Designing a nanobody against a small secreted protein from Exobasidiomycetes

The target is a small secreted protein from Exobasidiomycetes, or possibly one domain of it: MNFFTSTLAVINLALLVSAAPNKSEEALTKRVDNRQLVSFQGGDGAAFCKAWKCACVNYEPTNTALYFQATYCQPGDFSGKNTNTEARVYCTFTDGTTQTQVVKHIAAETGATLVN

The starting nanobody, numbered sequentially rather than by an antibody scheme, is: QVQLQESGGGLVQAGGSLRLSCAASGNTDNIRPTGWYRQAPGKEREFVASIYSSGSTHYADSVKGRFTISRDNAKNTVYLQMNSLKPEDTAVYYCAVVQVTYGSIITAKQYWGQGTQVTVSS

This is the structural model for those sequences.
């Protein structure tokens, strides 16, 4: 099913503003690495990451101005070891201006523990 | 690729009611409503009400008990019933949705309507 047929006056104006060459190179070069290390049970990093992503996308924060922005999960620590027991994760919500990490809440929901 | 069409705004006397609608069209796969926001002249846009995929609803304190958010998933439409309107409710009302993209990183993009004016006179 083809999903790109939309009447575009409003969307085109918004897309032109957001897609203009003024996407700042400075904004891209100041990316923050939001990844945090967690440990998990069960010995299956792929299953854990599936659960992590599901929990994050469906999380309902008490701050009702926040909405889901992005999530990441990869098995293993930052050296590529311990793929059966640790993962690098994030779960980001935003109010449109400020990003909020809710990793602690998702760790509690998935039975994971922050490592640091 | 998501279009949002707002309707139902207008002029109303204090104590009156209006029902706002926000219809989504175009590519609506993996779309989630985020809710309603408003912006009065000279003020920052503020949260009014939200509805989650679970059906859970949330409201700003200033509108609790007076406003009700609802949705019709078959029509890709979100509604805001506004009762007991006050002059301080005067604003342009915006609806918003997010569209989720699944990949190695799961991300969301927000889309806004153009807004509908609500004016409450005393």

Every structure and every change in binding described here comes from computation, not from measurement.

Design 1. Once Ala108Leu is introduced into CDR3, the predicted interaction with the target weakens sharply. In the parent, Ala108 rests against target Phe68 and forms a backbone-to-backbone hydrogen bond with target Gln69, both in a strand. With leucine, the binder cannot be placed reliably. A larger side chain probably finds no room where the two backbones meet.

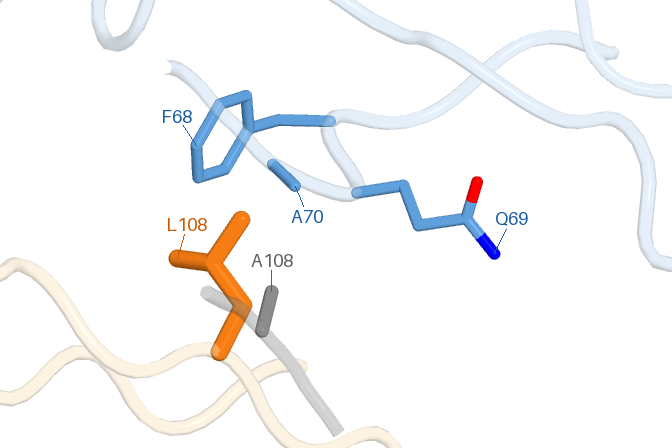
Ala108Leu, laid onto the parent's pose, beside target Phe68, Gln69 and Ala70, with the old side chain gray, the new one orange and target residues blue. These views use one predicted model apiece and draw its polar contacts as dashes; a bond that most other predictions lack is treated as absent in the text.

Design 2. Ser104Asp, in CDR3, makes the binder no better or worse in predicted binding. The pose shifts, but aspartate keeps serine's hydrogen bond to Lys53 in a target helix. That bond comes from the binder's backbone, which may explain why the side chain matters little. The parent is kept.

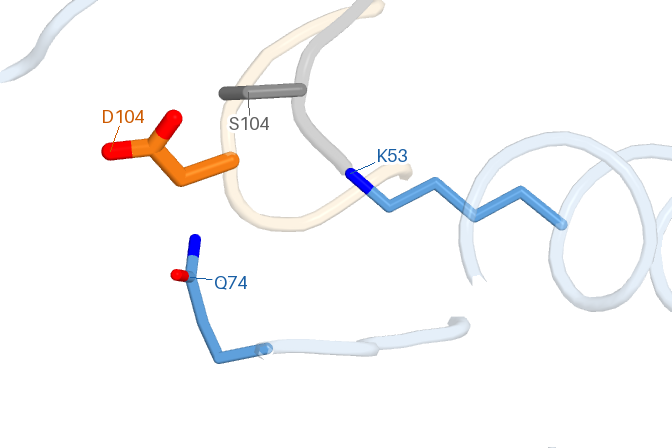
Ser104Asp with target Lys53 and Gln74.

Design 3. When introduced into CDR3, Ile105Gln greatly impairs predicted binding. Isoleucine lies against the ring of target Tyr72, whereas the glutamine variant has no dependable pose. A polar amide is likely a poor replacement for a branched hydrocarbon against this aromatic surface.

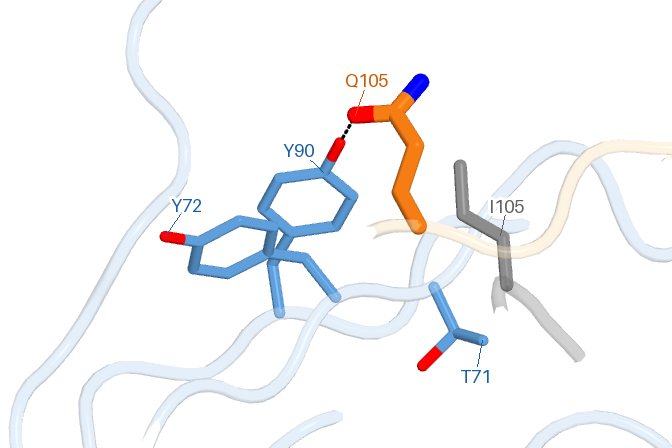
Ile105Gln with target Thr71, Tyr72 and Tyr90.

Design 4. With Thr107Asp in CDR3, the modelled interaction becomes much weaker. Threonine only grazes target Phe68, Gln69 and Ala70, while aspartate sits against Ala70 in a shifted pose. Closer contact need not help: a carboxylate beside a methyl group may give up water without gaining a partner. Threonine also favors the extended backbone that pairing with a strand requires.

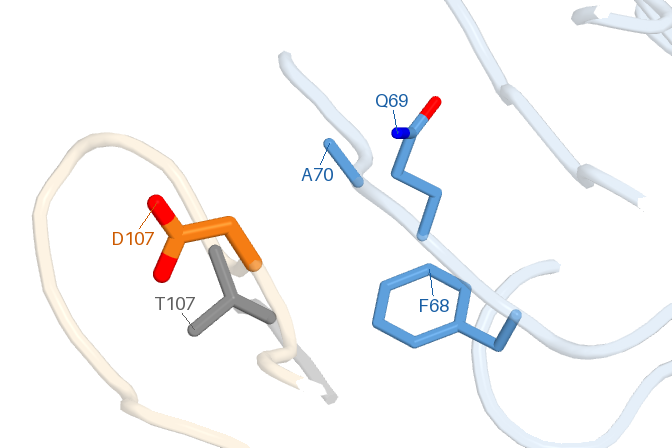
Thr107Asp with target Phe68, Gln69 and Ala70.

Design 5. Tyr52Ala, in CDR2, leaves predicted binding about where it was. Tyrosine packs against Glu60 in a target loop, and alanine still reaches that residue, although the binder adopts a different pose. The ring seems dispensable, but removing it gains nothing, so Tyr52 stays.

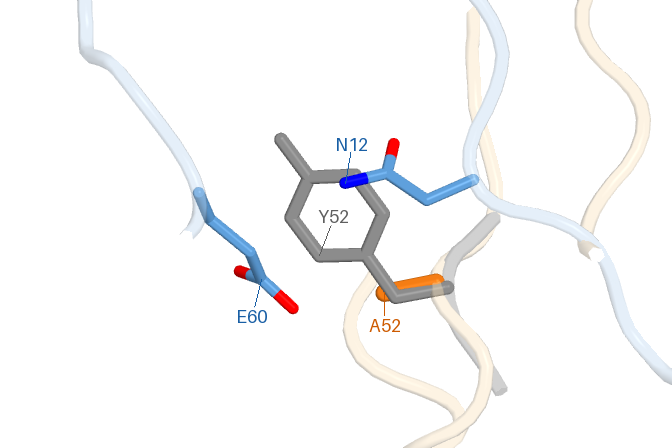
Tyr52Ala, with the parent laid onto the new pose, beside target Asn12 and Glu60.

Design 6. When placed in CDR1, Gly26Leu is predicted to harm binding severely. Gly26 makes no lasting contact with the target, yet the leucine variant cannot be positioned with confidence. The contacts do not explain this. Glycine may allow a backbone conformation that the loop needs.

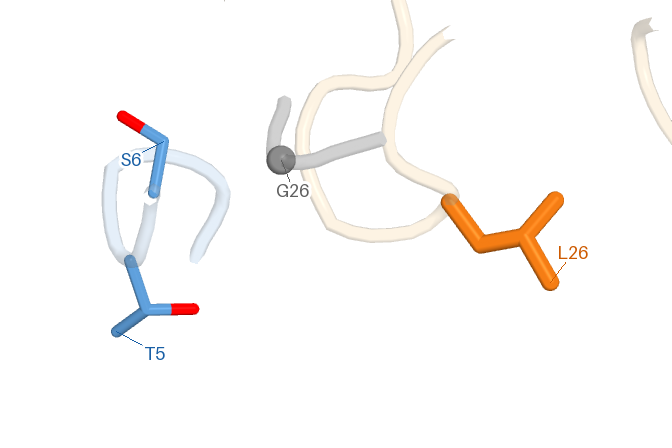
Gly26Leu, laid onto the parent's pose, with target Thr5 and Ser6.

Design 7. Once Arg32Tyr enters CDR1, the computed interaction weakens greatly. Arginine packs against Val57 in a target helix and hydrogen-bonds to both the Val57 backbone and Asn58. Tyrosine yields no reliable pose. Its rigid, neutral ring probably cannot stand in for a flexible chain tipped with positively charged hydrogen-bond donors.

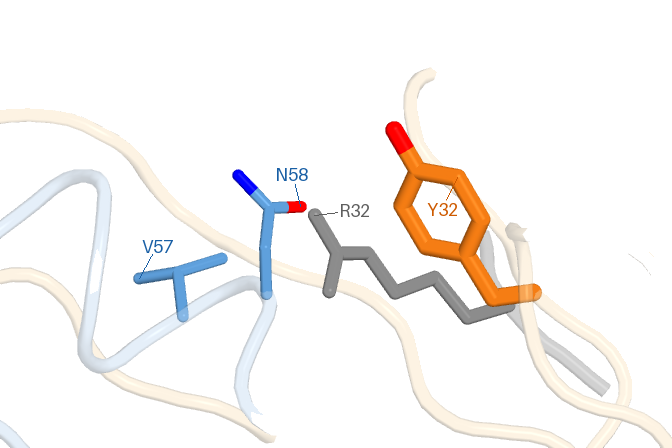
Arg32Tyr, laid onto the parent's pose, with target Val57 and Asn58.

Design 8. Val98Trp, in CDR3, makes the nanobody a far poorer binder in the prediction. Valine sits against target Tyr67, and with tryptophan the complex has no well-defined arrangement. Both side chains are hydrophobic, so size is the likelier problem: the indole may crowd Tyr67 or the binder's own loop.

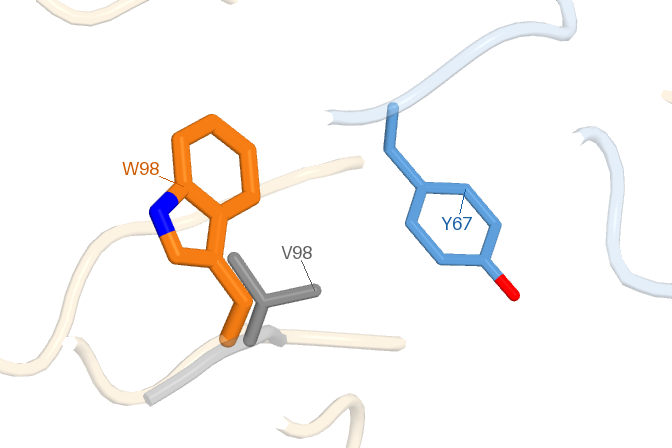
Val98Trp, laid onto the parent's pose, with target Tyr67.

Design 9. When introduced into CDR2, His58Ser has essentially no effect on predicted binding. Histidine touches Thr64 in a target loop, and serine does the same after a shift in pose. This contact apparently does not depend on the imidazole ring. The parent is unchanged.

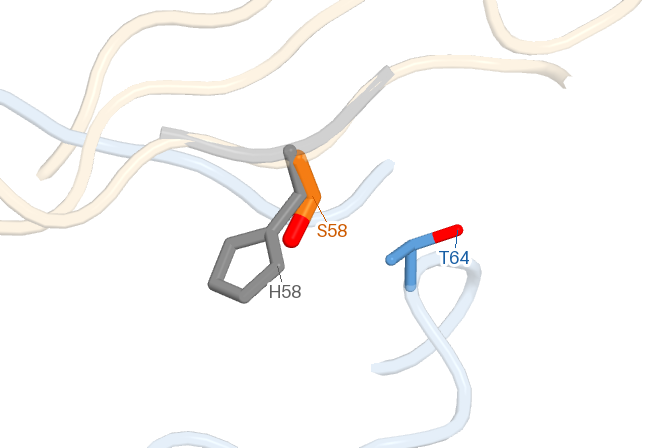
His58Ser, with the parent laid onto the new pose, beside target Thr64.

Design 10. With Gly26Thr in CDR1, the predicted interaction falls off steeply. As with leucine, there is no trustworthy pose and no lost contact to blame. A small polar residue and a larger hydrophobic one both do badly, which supports the inference that the loop needs glycine's backbone freedom.

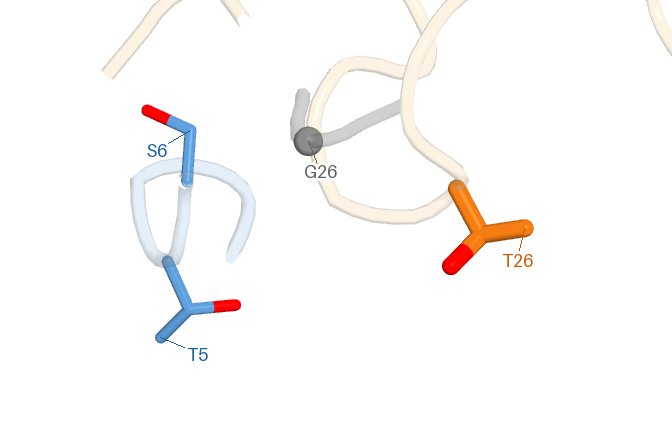
Gly26Thr, laid onto the parent's pose, with target Thr5 and Ser6.

Design 11. Ala108Gly, in CDR3, makes the binder engage the target better in the prediction. Glycine gives up the packing against target Phe68 but keeps the backbone hydrogen bond to Gln69, and the pose shifts. Taken with the leucine result, this suggests that even a methyl group slightly obstructs the approach to the strand. This design becomes the parent.

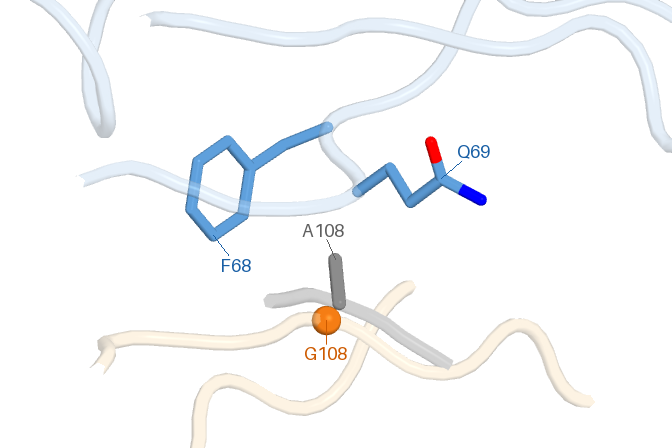
Ala108Gly, with the parent laid onto the new pose, beside target Phe68 and Gln69.

Design 12. When added to the new parent, Gln110Arg in CDR3 improves predicted binding. Glutamine in this parent packs against target Tyr67, and so does arginine in a shifted pose, so the contacts alone do not account for the gain. A long side chain with a flat, cationic end may simply suit the aromatic ring better. Arg110 is carried forward with Gly108.

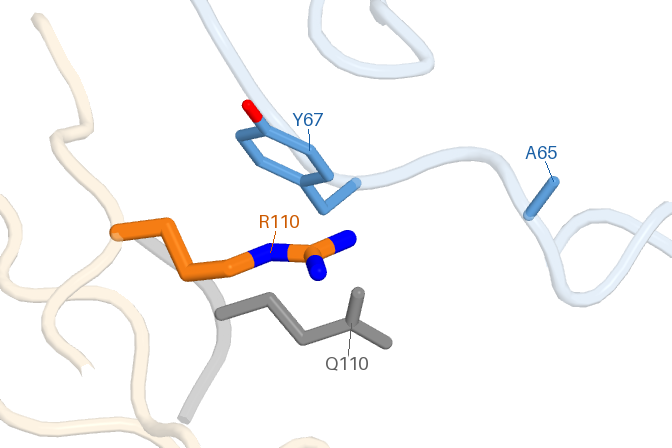
Gln110Arg with target Ala65 and Tyr67.

Design 13. Once Tyr52Phe is made in CDR2, the modelled interaction persists at about the same strength. Here tyrosine packs against target Glu60 and hydrogen-bonds to the backbone of Pro61. Phenylalanine loses that bond and, in a shifted pose, lies against both residues. As with alanine, the position appears tolerant, and Tyr52 remains.

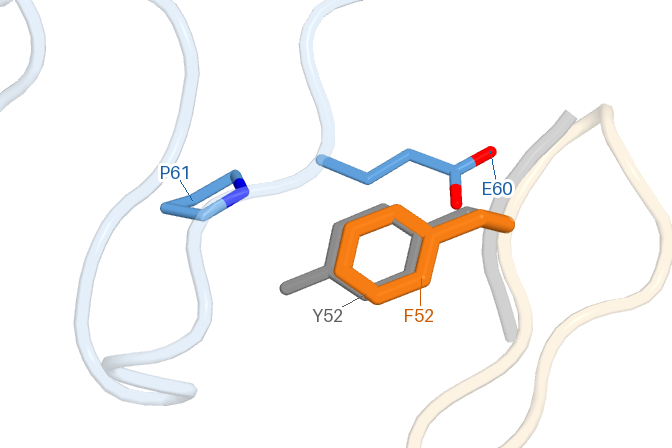
Tyr52Phe, with the parent laid onto the new pose, beside target Glu60 and Pro61.

Design 14. Gly108Arg, in CDR3, makes predicted binding far worse. Glycine's backbone bonds to target Gln69, but the arginine variant has no credible placement. Glycine does better than alanine here, while leucine and arginine both do badly. The simplest reading is a lack of space, whatever the chemistry of the side chain.

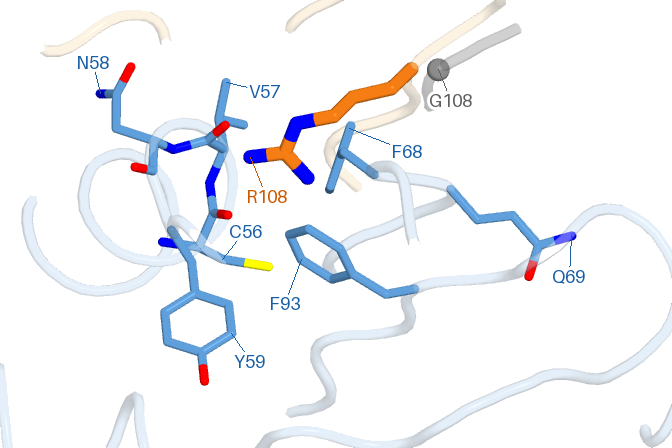
Gly108Arg, laid onto the parent's pose, with target Cys56, Val57, Asn58, Tyr59, Phe68, Gln69 and Phe93.

Design 15. When introduced into CDR1, Pro33Lys strengthens predicted binding. Proline has no persistent target contact, whereas lysine hydrogen-bonds to the backbone of Thr64 and Leu66 in a target loop, whose carbonyls are natural partners for an ammonium group. The pose shifts, and binder Arg32 gains hydrogen bonds to the backbone of target Val57 and Asn58, along with packing against Asn58. The benefit may come from both the lysine and its repositioned neighbor. This design is the new parent.

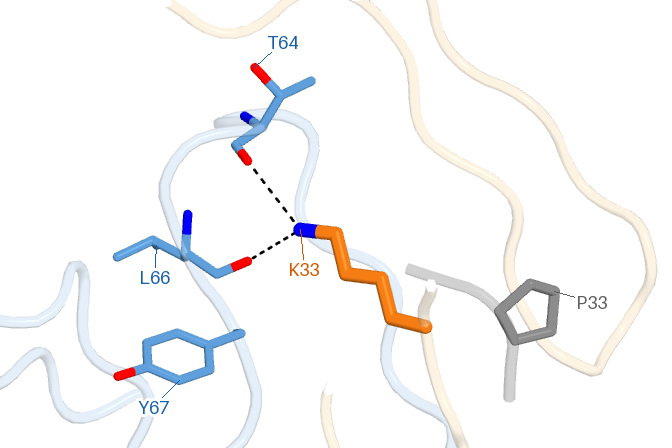
Pro33Lys with target Thr64, Leu66 and Tyr67.

Design 16. With Arg32Lys in CDR1, the computed interaction stays much the same. Arginine bonds to the backbone of target Val57 and Asn58, packs against Asn58 and forms a salt bridge with Glu60. In a shifted pose, lysine only packs against and hydrogen-bonds to Asn58. Set beside the earlier tyrosine result, this suggests that a flexible, positive side chain matters more than any single bond. Arg32 is retained.

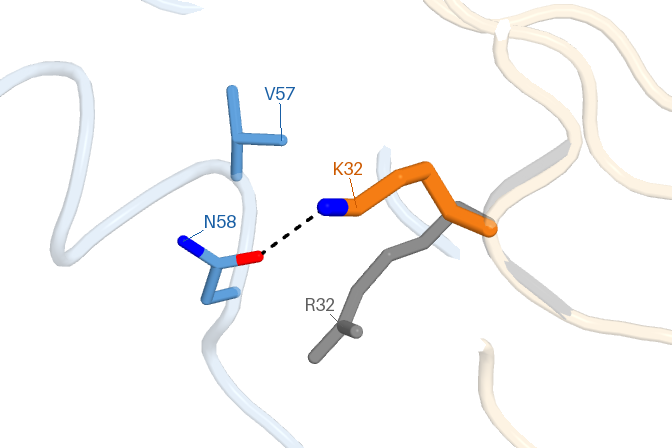
Arg32Lys, with the parent laid onto the new pose, beside target Val57 and Asn58.

Design 17. Ser54Val, in CDR2, makes no clear difference to predicted binding. Serine hydrogen-bonds to target Glu60, which valine merely brushes. As the pose shifts, binder His58 gains a hydrogen bond to Glu60, while binder Lys33 loses its bond to the target Thr64 backbone. These changes may roughly cancel, and Ser54 stays.

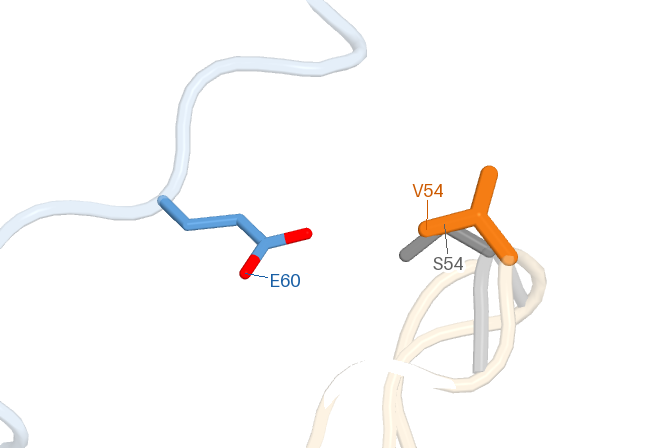
Ser54Val, with the parent laid onto the new pose, beside target Glu60.

Design 18. When introduced into CDR3, Lys109Thr leaves predicted binding essentially unaltered. The pose shifts, but neither residue holds a contact with the target. This side chain probably contributes little to the interface, and the substitution is not kept.

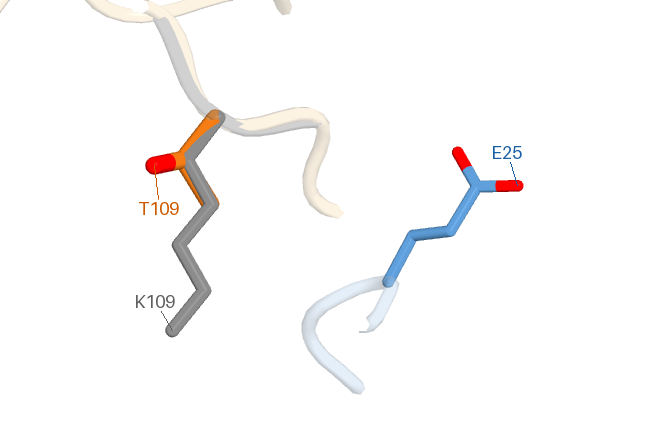
Lys109Thr, with the parent laid onto the new pose, beside target Glu25.

The best design overall is design 15, which combines Pro33Lys, Ala108Gly and Gln110Arg. It is predicted to bind far better than the starting nanobody, and its interface is modelled with confidence.

Its sequence is: QVQLQESGGGLVQAGGSLRLSCAASGNTDNIRKTGWYRQAPGKEREFVASIYSSGSTHYADSVKGRFTISRDNAKNTVYLQMNSLKPEDTAVYYCAVVQVTYGSIITGKRYWGQGTQVTVSS

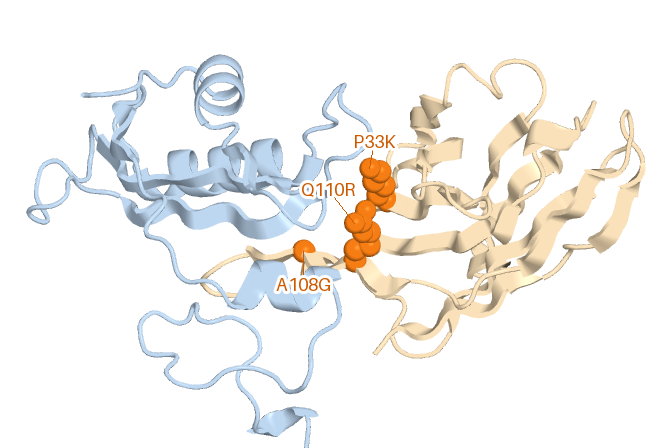
The whole final complex, with the target pale blue, the binder pale orange and the side chains that differ from the start shown as orange spheres.

The predictions favor a binder whose CDR3 lies closely along the target strand from Tyr67 to Tyr72. Binder Ile106 and Gly108 make backbone hydrogen bonds to target Thr71 and Gln69, and position 108 does best with no side chain. Modest hydrophobic residues cover the nearby target surface: Val98 on Tyr67, Val100 on Val57 and Phe68, and Ile106 on Lys53, Phe68 and Thr71. Arginine is preferred to glutamine at binder position 110, where in the final model it lies against target Tyr67 and bonds to the Asp95 backbone.

In CDR1, the predictions favor long, positively charged side chains: arginine or lysine at 32 for the region around target Asn58, and lysine at 33 for the backbone of target Thr64 and Leu66. Binder Tyr52, Ser54 and Ser56 surround target Glu60, and framework Phe47 rests on target Thr64. Binder positions 52, 54, 58, 104 and 109 tolerate the substitutions tried, without gain. The predictions argue against bulk at 98 or 108, tyrosine at 32, glutamine in place of Ile105, aspartate in place of Thr107, and replacing Gly26, even though that glycine has no steady contact with the target.